Side-chain replacements in a minibinder against Candida albicans eL27

The target is the large ribosomal subunit protein eL27 from Candida albicans.

Target sequence: MAKFIKSGKVAIVVRGRYAGKKVVIVKPHDEGTKSHPFPHAIVAGIERAPLKVTKKMDAKKVTKRTKVKPFVKLVNYNHLMPTRYSLDVESFKSAVTSEALEEPSQREEAKKVVKKAFEEKHQAGKNKWFFQKLHF

Starting binder sequence: GIREISLSEFLRLVEEGKRDGFRVKAYALLNTEPNPDGTHEVLLLAKIKEKGKRPRKVYTTVELTKREAEDVLREIRRYAKLKVEYPNED

This is the structural model for those sequences.
């Protein structure tokens, strides 16, 4: 059975530059596309996780430490390990498309939209596992 | 960046890093849902830190039986601080 991949599913990248990074599936393509005729997904992920914050920190320091560096990428299903976690992609799914990844200005806009959404979710205390980096 | 290596090289580097006095930390992500052939997908990551140098980061992704995974994790744990996570479990 192929890996269970659907929009909103959180996965871990298991190959390549982003190995070990956490992603959310934005658009699955179970049967591929013309330009990429293999099962793949458009994902949004965390390249650099936010830093920890404490109650002692002032607001300026908290704002700096809660920044998230995102990435967007096309990933082969074989390079994804699905997890039990999910994340709501509604606020950014329209910006994160195969077409946007091909065009530099659209790609940068997609990353800006994803960054904002991730930072809002993190600051609201949502999806805590997704924003934790692997401690090793 | 992080470099892909074989499982045998991963185990060798972890052991050699410890023997050379380097700080070795490792992380394992194990999918407990088996593949059709009964193996499990395992992502192994390690950071090897020699004083005064940037850390080396390596990974390997392998498909192991449950017993093989137990043996591999035991071997890593002999030489490194190892964390194990099962991301598809409640």
């Amino acid at each position: 059975m192929a890996k269970f991949i659907k929009s909103g599913k959180v996965a871990i990248v298991v190959r390549g530059r982003y190995a070990g990074k956490k992603v959310v599936i934005v658009k699955p393509h179970d049967e591929g596309t013309k330009s990429h005729p293999f099962p793949h997904a458009i994902v949004a992920g965390i390249e650099r996780a936010p830093l920890k914050v404490t109650k002692k920190m002032d607001a300026k320091k908290v704002t700096k430490r809660t920044k998230v560096k995102p990435f967007v990428k096309l990933v082969n299903y074989n390079h994804l390990m699905p997890t039990r976690y999910s994340l709501d992609v509604e606020s950014f799914k329209s910006a994160v498309t195969s077409e946007a990844l091909e065009e530099p200005s659209q790609r940068e806009e997609a990353k800006k939209v994803v960054k904002k959404a991730f930072e809002e979710k993190h600051q609201a205390g949502k999806n805590k596992w997704f924003f934790q980096k692997l401690h090793f | 960046g992080i470099r892909e290596i074989s499982l045998s090289e991963f185990l060798r580097l972890v052991e050699e890093g410890k023997r050379d006095g380097f700080r070795v930390k490792a992380y394992a992500l194990l999918n407990t849902e088996p593949n059709p052939d009964g193996t499990h997908e395992v992502l192994l990551l390690a950071k090897i830190k020699e004083k005064g140098k940037r850390p080396r980061k390596v990974y390997t992704t392998v498909e192991l039986t449950k017993r093989e995974a137990e043996d591999v994790l035991r071997e890593i744990r002999r030489y490194a601080k190892l964390k194990v996570e099962y991301p598809n479990e409640d």

Nothing here rests on a measurement, as every structure and outcome is a computed prediction.

The first mutant changes the starting binder, our initial parent, from Y to S at position 59 and T to Q at position 61, both on strand 3. Y59 rests against the target's R15 and A19 and hydrogen-bonds to its G16 backbone, while T61 touches target V14 and bonds to its backbone. Predicted binding is about the same, and the parent stays. S59 only grazes A19, and Q61 touches V14 without the hydrogen bond. New contacts from binder I2 and E4 to target R17 and G16 may offset the losses.

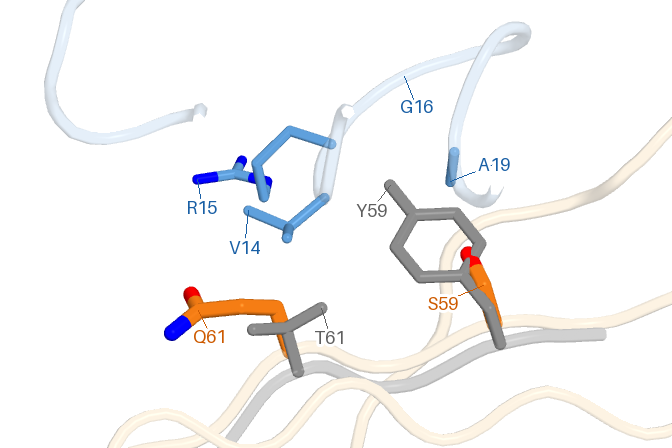
Y to S at position 59 and T to Q at position 61, with old side chains gray, new ones orange, and target V14, R15, G16 and A19 blue. Here and below, any dashes link polar atoms that lie close in one sampled model; some don't hold up in repeat predictions, and the text doesn't count them.

The next mutant pairs L to Y at position 43 with D to Q at position 90. L43, on strand 2, sits against target V14, and the terminal D90 hardly reaches target R84. This is a far poorer predicted binder and is set aside. Y43 still meets V14 and Q90 makes a backbone hydrogen bond to R84, but binder E85 loses target W129. A bulky, partly polar ring may fit this hydrophobic spot badly, although the two effects cannot be separated.

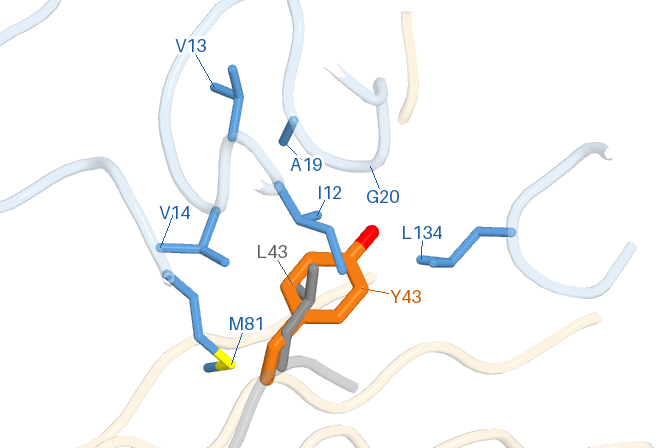
L to Y at position 43, among target residues including I12, V14, M81 and L134.

On strand 4, K to R at position 83 replaces a lysine that just brushes target H135. The mutant scores about level with the parent, which is retained. Arginine keeps the positive charge and is equally marginal against H135, which probably explains the tie.

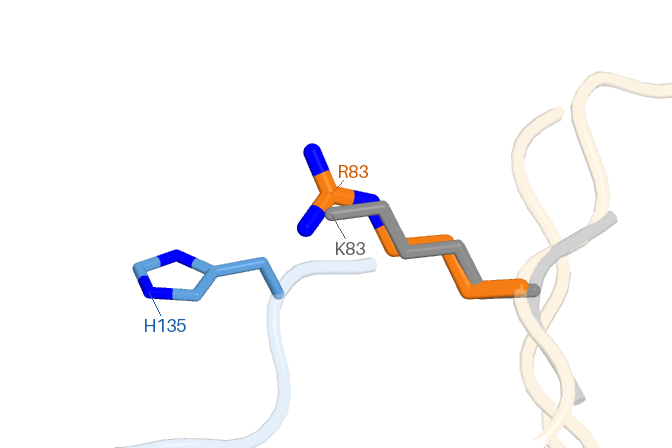
K to R at position 83, beside target H135.

P to H at position 87 alters a loop residue that nestles against target I12, M81 and T83 and shares a backbone-to-backbone hydrogen bond with target R84. Predicted binding is much weaker, so proline stays. Histidine keeps the packing partners and adds target W129, but the R84 bond disappears and binder E85 loses its hold on W129. Proline's rigid ring likely shapes the loop for backbone pairing.

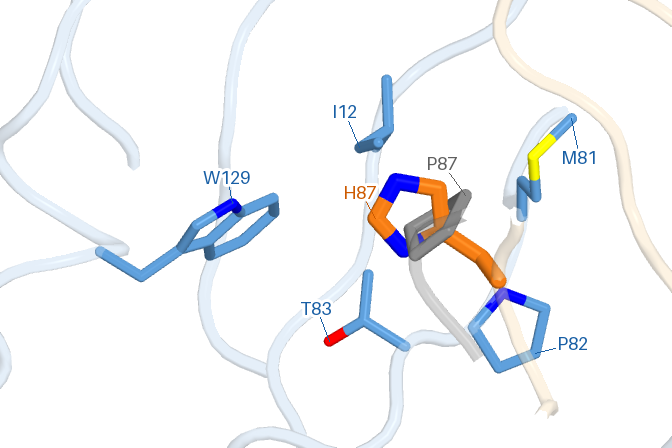
P to H at position 87, with target I12, M81, P82, T83 and W129.

Further along that loop, E to A at position 89 replaces a residue with a backbone hydrogen bond to target R84. The change is expected to enhance affinity, and this mutant becomes the parent. Alanine makes the same bond, so the contacts do not explain the gain, though they suggest the glutamate side chain is dispensable.

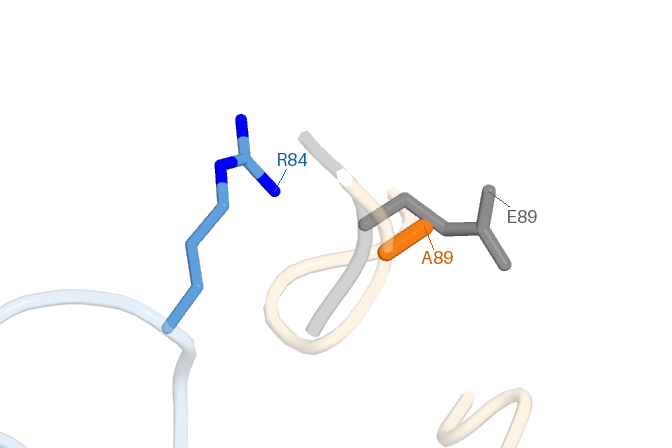
E to A at position 89, beside target R84.

L to Y at position 29 comes together with N to I at position 88. In the current parent, L29 on strand 1 contacts target I12, M81 and L134, while N88 skims target P82, T83 and R84. Predicted affinity is essentially unchanged, and neither replacement is kept. I88 settles against P82 and T83, whereas Y29 gives up L134, so a gain and a loss may cancel.

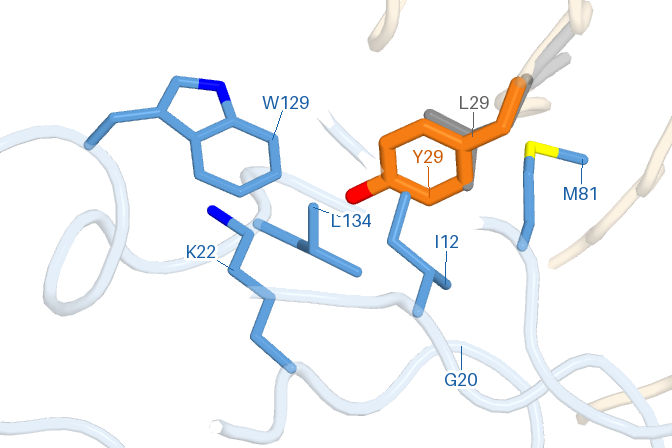
L to Y at position 29, among target residues including I12, M81, W129 and L134.

Another mutant combines E to D at position 4 with K to F at position 47. The loop residue E4 forms a salt bridge with target R15, and K47 on strand 2 lies against target F136. It scores below the parent and is dropped. Neither new residue holds a steady target contact, and binder L45 also loses F136. Either site could be responsible on this evidence, but placing one aromatic ring near another evidently does not ensure stacking.

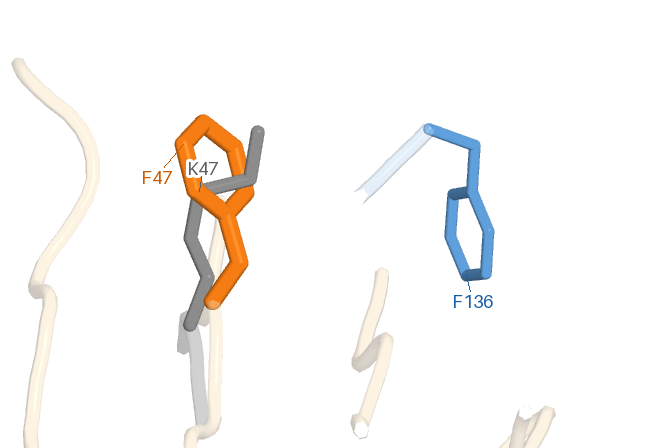
K to F at position 47, with target F136.

Next come Y to L at position 27 and E to K at position 41. Y27, on strand 1, spans target L134, H135 and F136; E41, on strand 2, pairs with target K3 and touches target M81. Predicted binding is comparable, leaving the parent in place. L27 retains L134 and F136, and K41 keeps M81 while trading the salt bridge for a hydrogen bond to the backbone of target N78. The surviving hydrophobic contacts may be why the pair is tolerated.

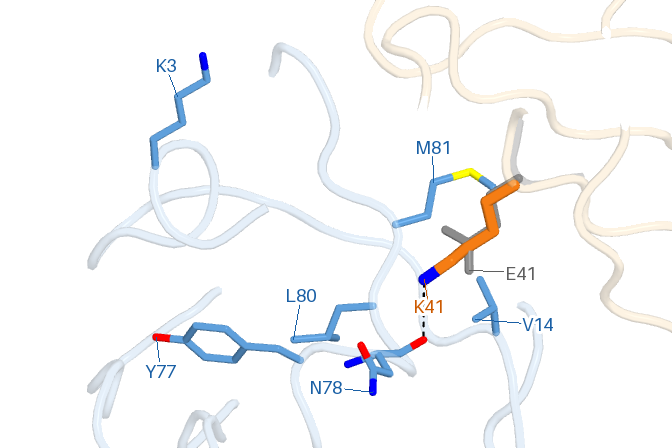
E to K at position 41, with target residues including K3, N78 and M81.

E to W at position 4 puts a large aromatic group in place of the acid that pairs with target R15. This is expected to reduce affinity and is not carried forward. Tryptophan leans on R15 but cannot complement its charge, and binder P87 loses a backbone hydrogen bond to target R84. Packing seems a poor substitute for the salt bridge.

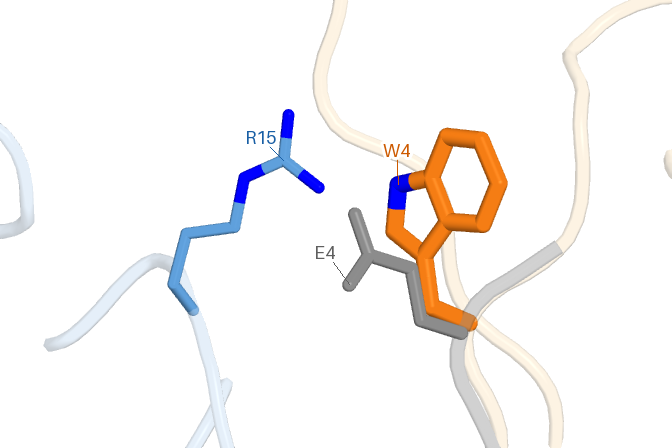
E to W at position 4, beside target R15.

E to D at position 4, now alone, shortens the same partner of target R15 by one carbon. The mutant scores about the same as the parent, which keeps E4. Aspartate preserves the salt bridge, suggesting that charge matters more than length. The earlier double mutant's decline therefore probably involves the binder's F47, alone or in combination with D4.

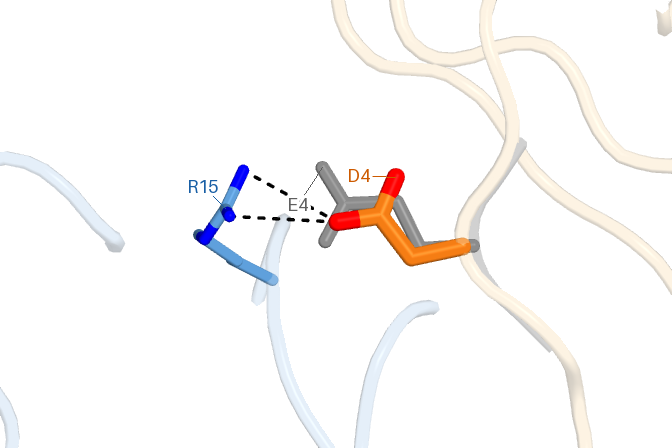
E to D at position 4, beside target R15.

K to R at position 47 and K to R at position 83 replace lysines that rest on target F136 and H135, respectively. Predicted binding is stronger, and both pass into the new parent. R47 stays on F136, while R83 makes only glancing contact with H135. Since R83 alone was neutral in an earlier parent, R47 is the likelier contributor, perhaps because its flat, charged guanidinium group suits an aromatic ring. The contacts themselves show no clear gain.

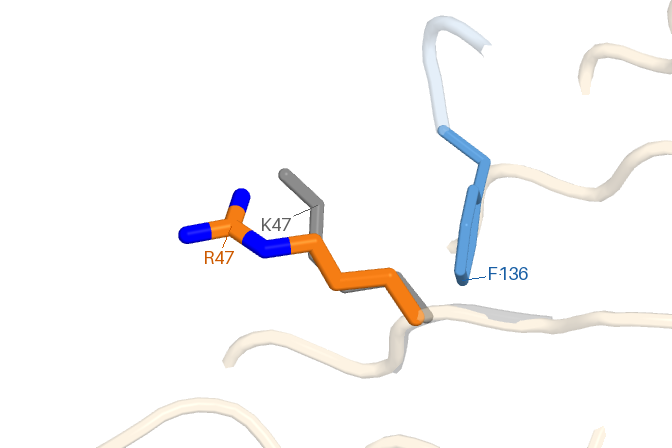
K to R at position 47, with target F136.

E to Q at position 4 keeps the shape of the residue bridging to target R15 but removes its charge. The result is probably a poorer predicted binder, and the parent stands. Q4 scarcely meets R15, and backbone hydrogen bonds to target R84 rearrange in the binder's terminal loop. Although uncertain, this fits a preference for an acid at position 4.

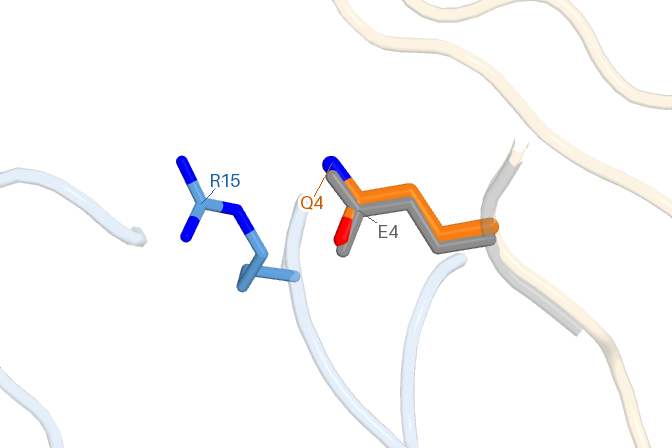
E to Q at position 4, beside target R15.

Y to R at position 27 exchanges the ring lying across target L134, H135 and F136 for a flexible, charged chain. Predicted binding is weaker, so tyrosine remains. R27 touches L134 and hydrogen-bonds to the H135 backbone but loses F136. The tolerated mutant with leucine here kept F136, which suggests that hydrophobic coverage of that ring is what counts.

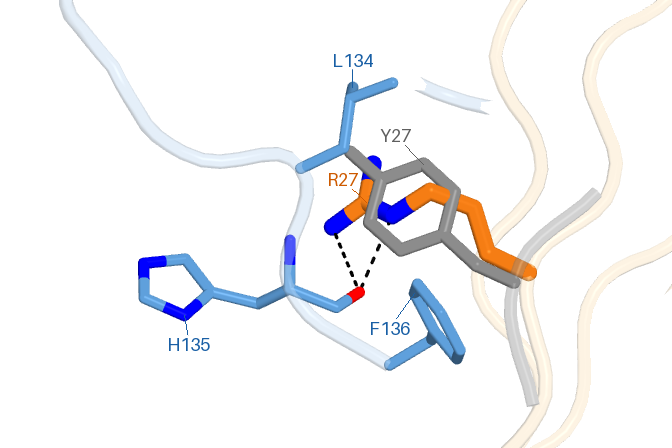
Y to R at position 27, with target L134, H135 and F136.

R to K at position 47 is combined with N to D at position 88. In the parent, R47 contacts target F136 and N88 contacts target T83. The mutant scores far below the parent and is discarded. K47 still lies on F136 and bonds to its backbone, but binder K57 loses that residue, and D88 only skirts target P82, T83 and R84. Lysine may undo the earlier gain, and a charged aspartate may be costly to strip of water here; neither effect is isolated.

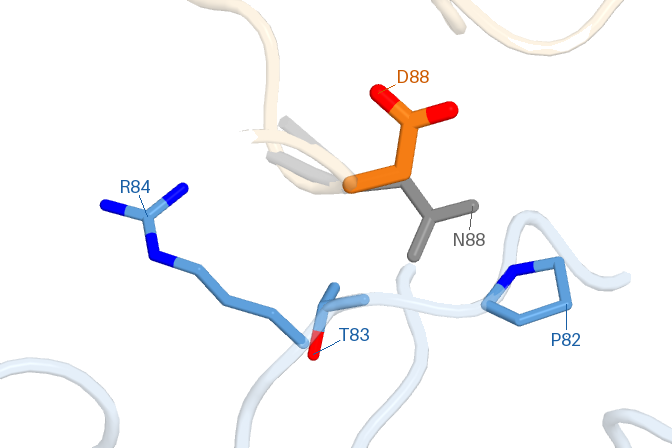
N to D at position 88, with target P82, T83 and R84.

T to V at position 61 swaps a hydroxyl for a methyl group in the residue that touches target V14 and hydrogen-bonds to its backbone. This is a slightly better predicted binder and becomes the parent. Valine keeps the packing without the bond, and binder N88 gains contact with target P82. As the earlier mutant with glutamine here also suggested, the bond seems dispensable, and a nonpolar, strand-favoring residue may suit V14 a little better.

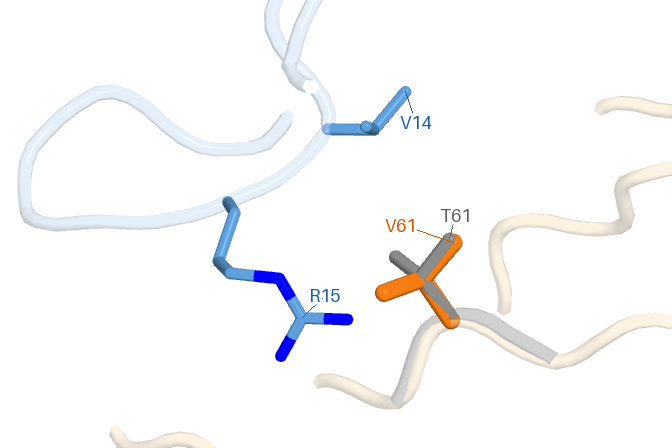
T to V at position 61, with target V14 and R15.

The best design overall carries K to R at position 47, T to V at position 61, K to R at position 83 and E to A at position 89. Its predicted binding is far stronger than that of the starting design, and its interface is modelled with confidence.

Final binder sequence: GIREISLSEFLRLVEEGKRDGFRVKAYALLNTEPNPDGTHEVLLLARIKEKGKRPRKVYTVVELTKREAEDVLREIRRYAKLRVEYPNAD

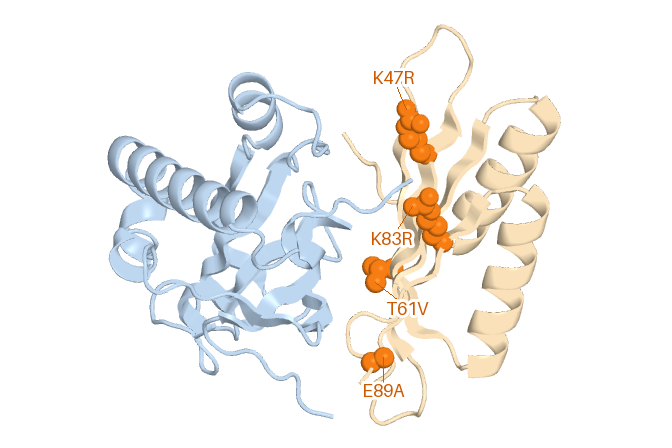
The final complex, with the target pale blue, the binder pale orange, and side chains that differ from the start as orange spheres.

The predictions favor a binder whose strands cover the target's hydrophobic I12, V14, M81, L134 and F136. On the binder, that means tyrosine or possibly leucine at position 27, leucines at 29, 43 and 45, and valine by a small margin at 61. Around this patch, they favor an acid at position 4 for target R15 and arginine at 47 for target F136, accompanied here by arginine at 83. The binder's terminal loop does best with proline at 87 and alanine at 89, making backbone hydrogen bonds to target R84.

The predictions argue against histidine at binder position 87, arginine at 27, and tryptophan or probably glutamine at 4. Tyrosine at 43, phenylalanine at 47 and aspartate at 88 also look unfavorable, though each appears only alongside a second replacement.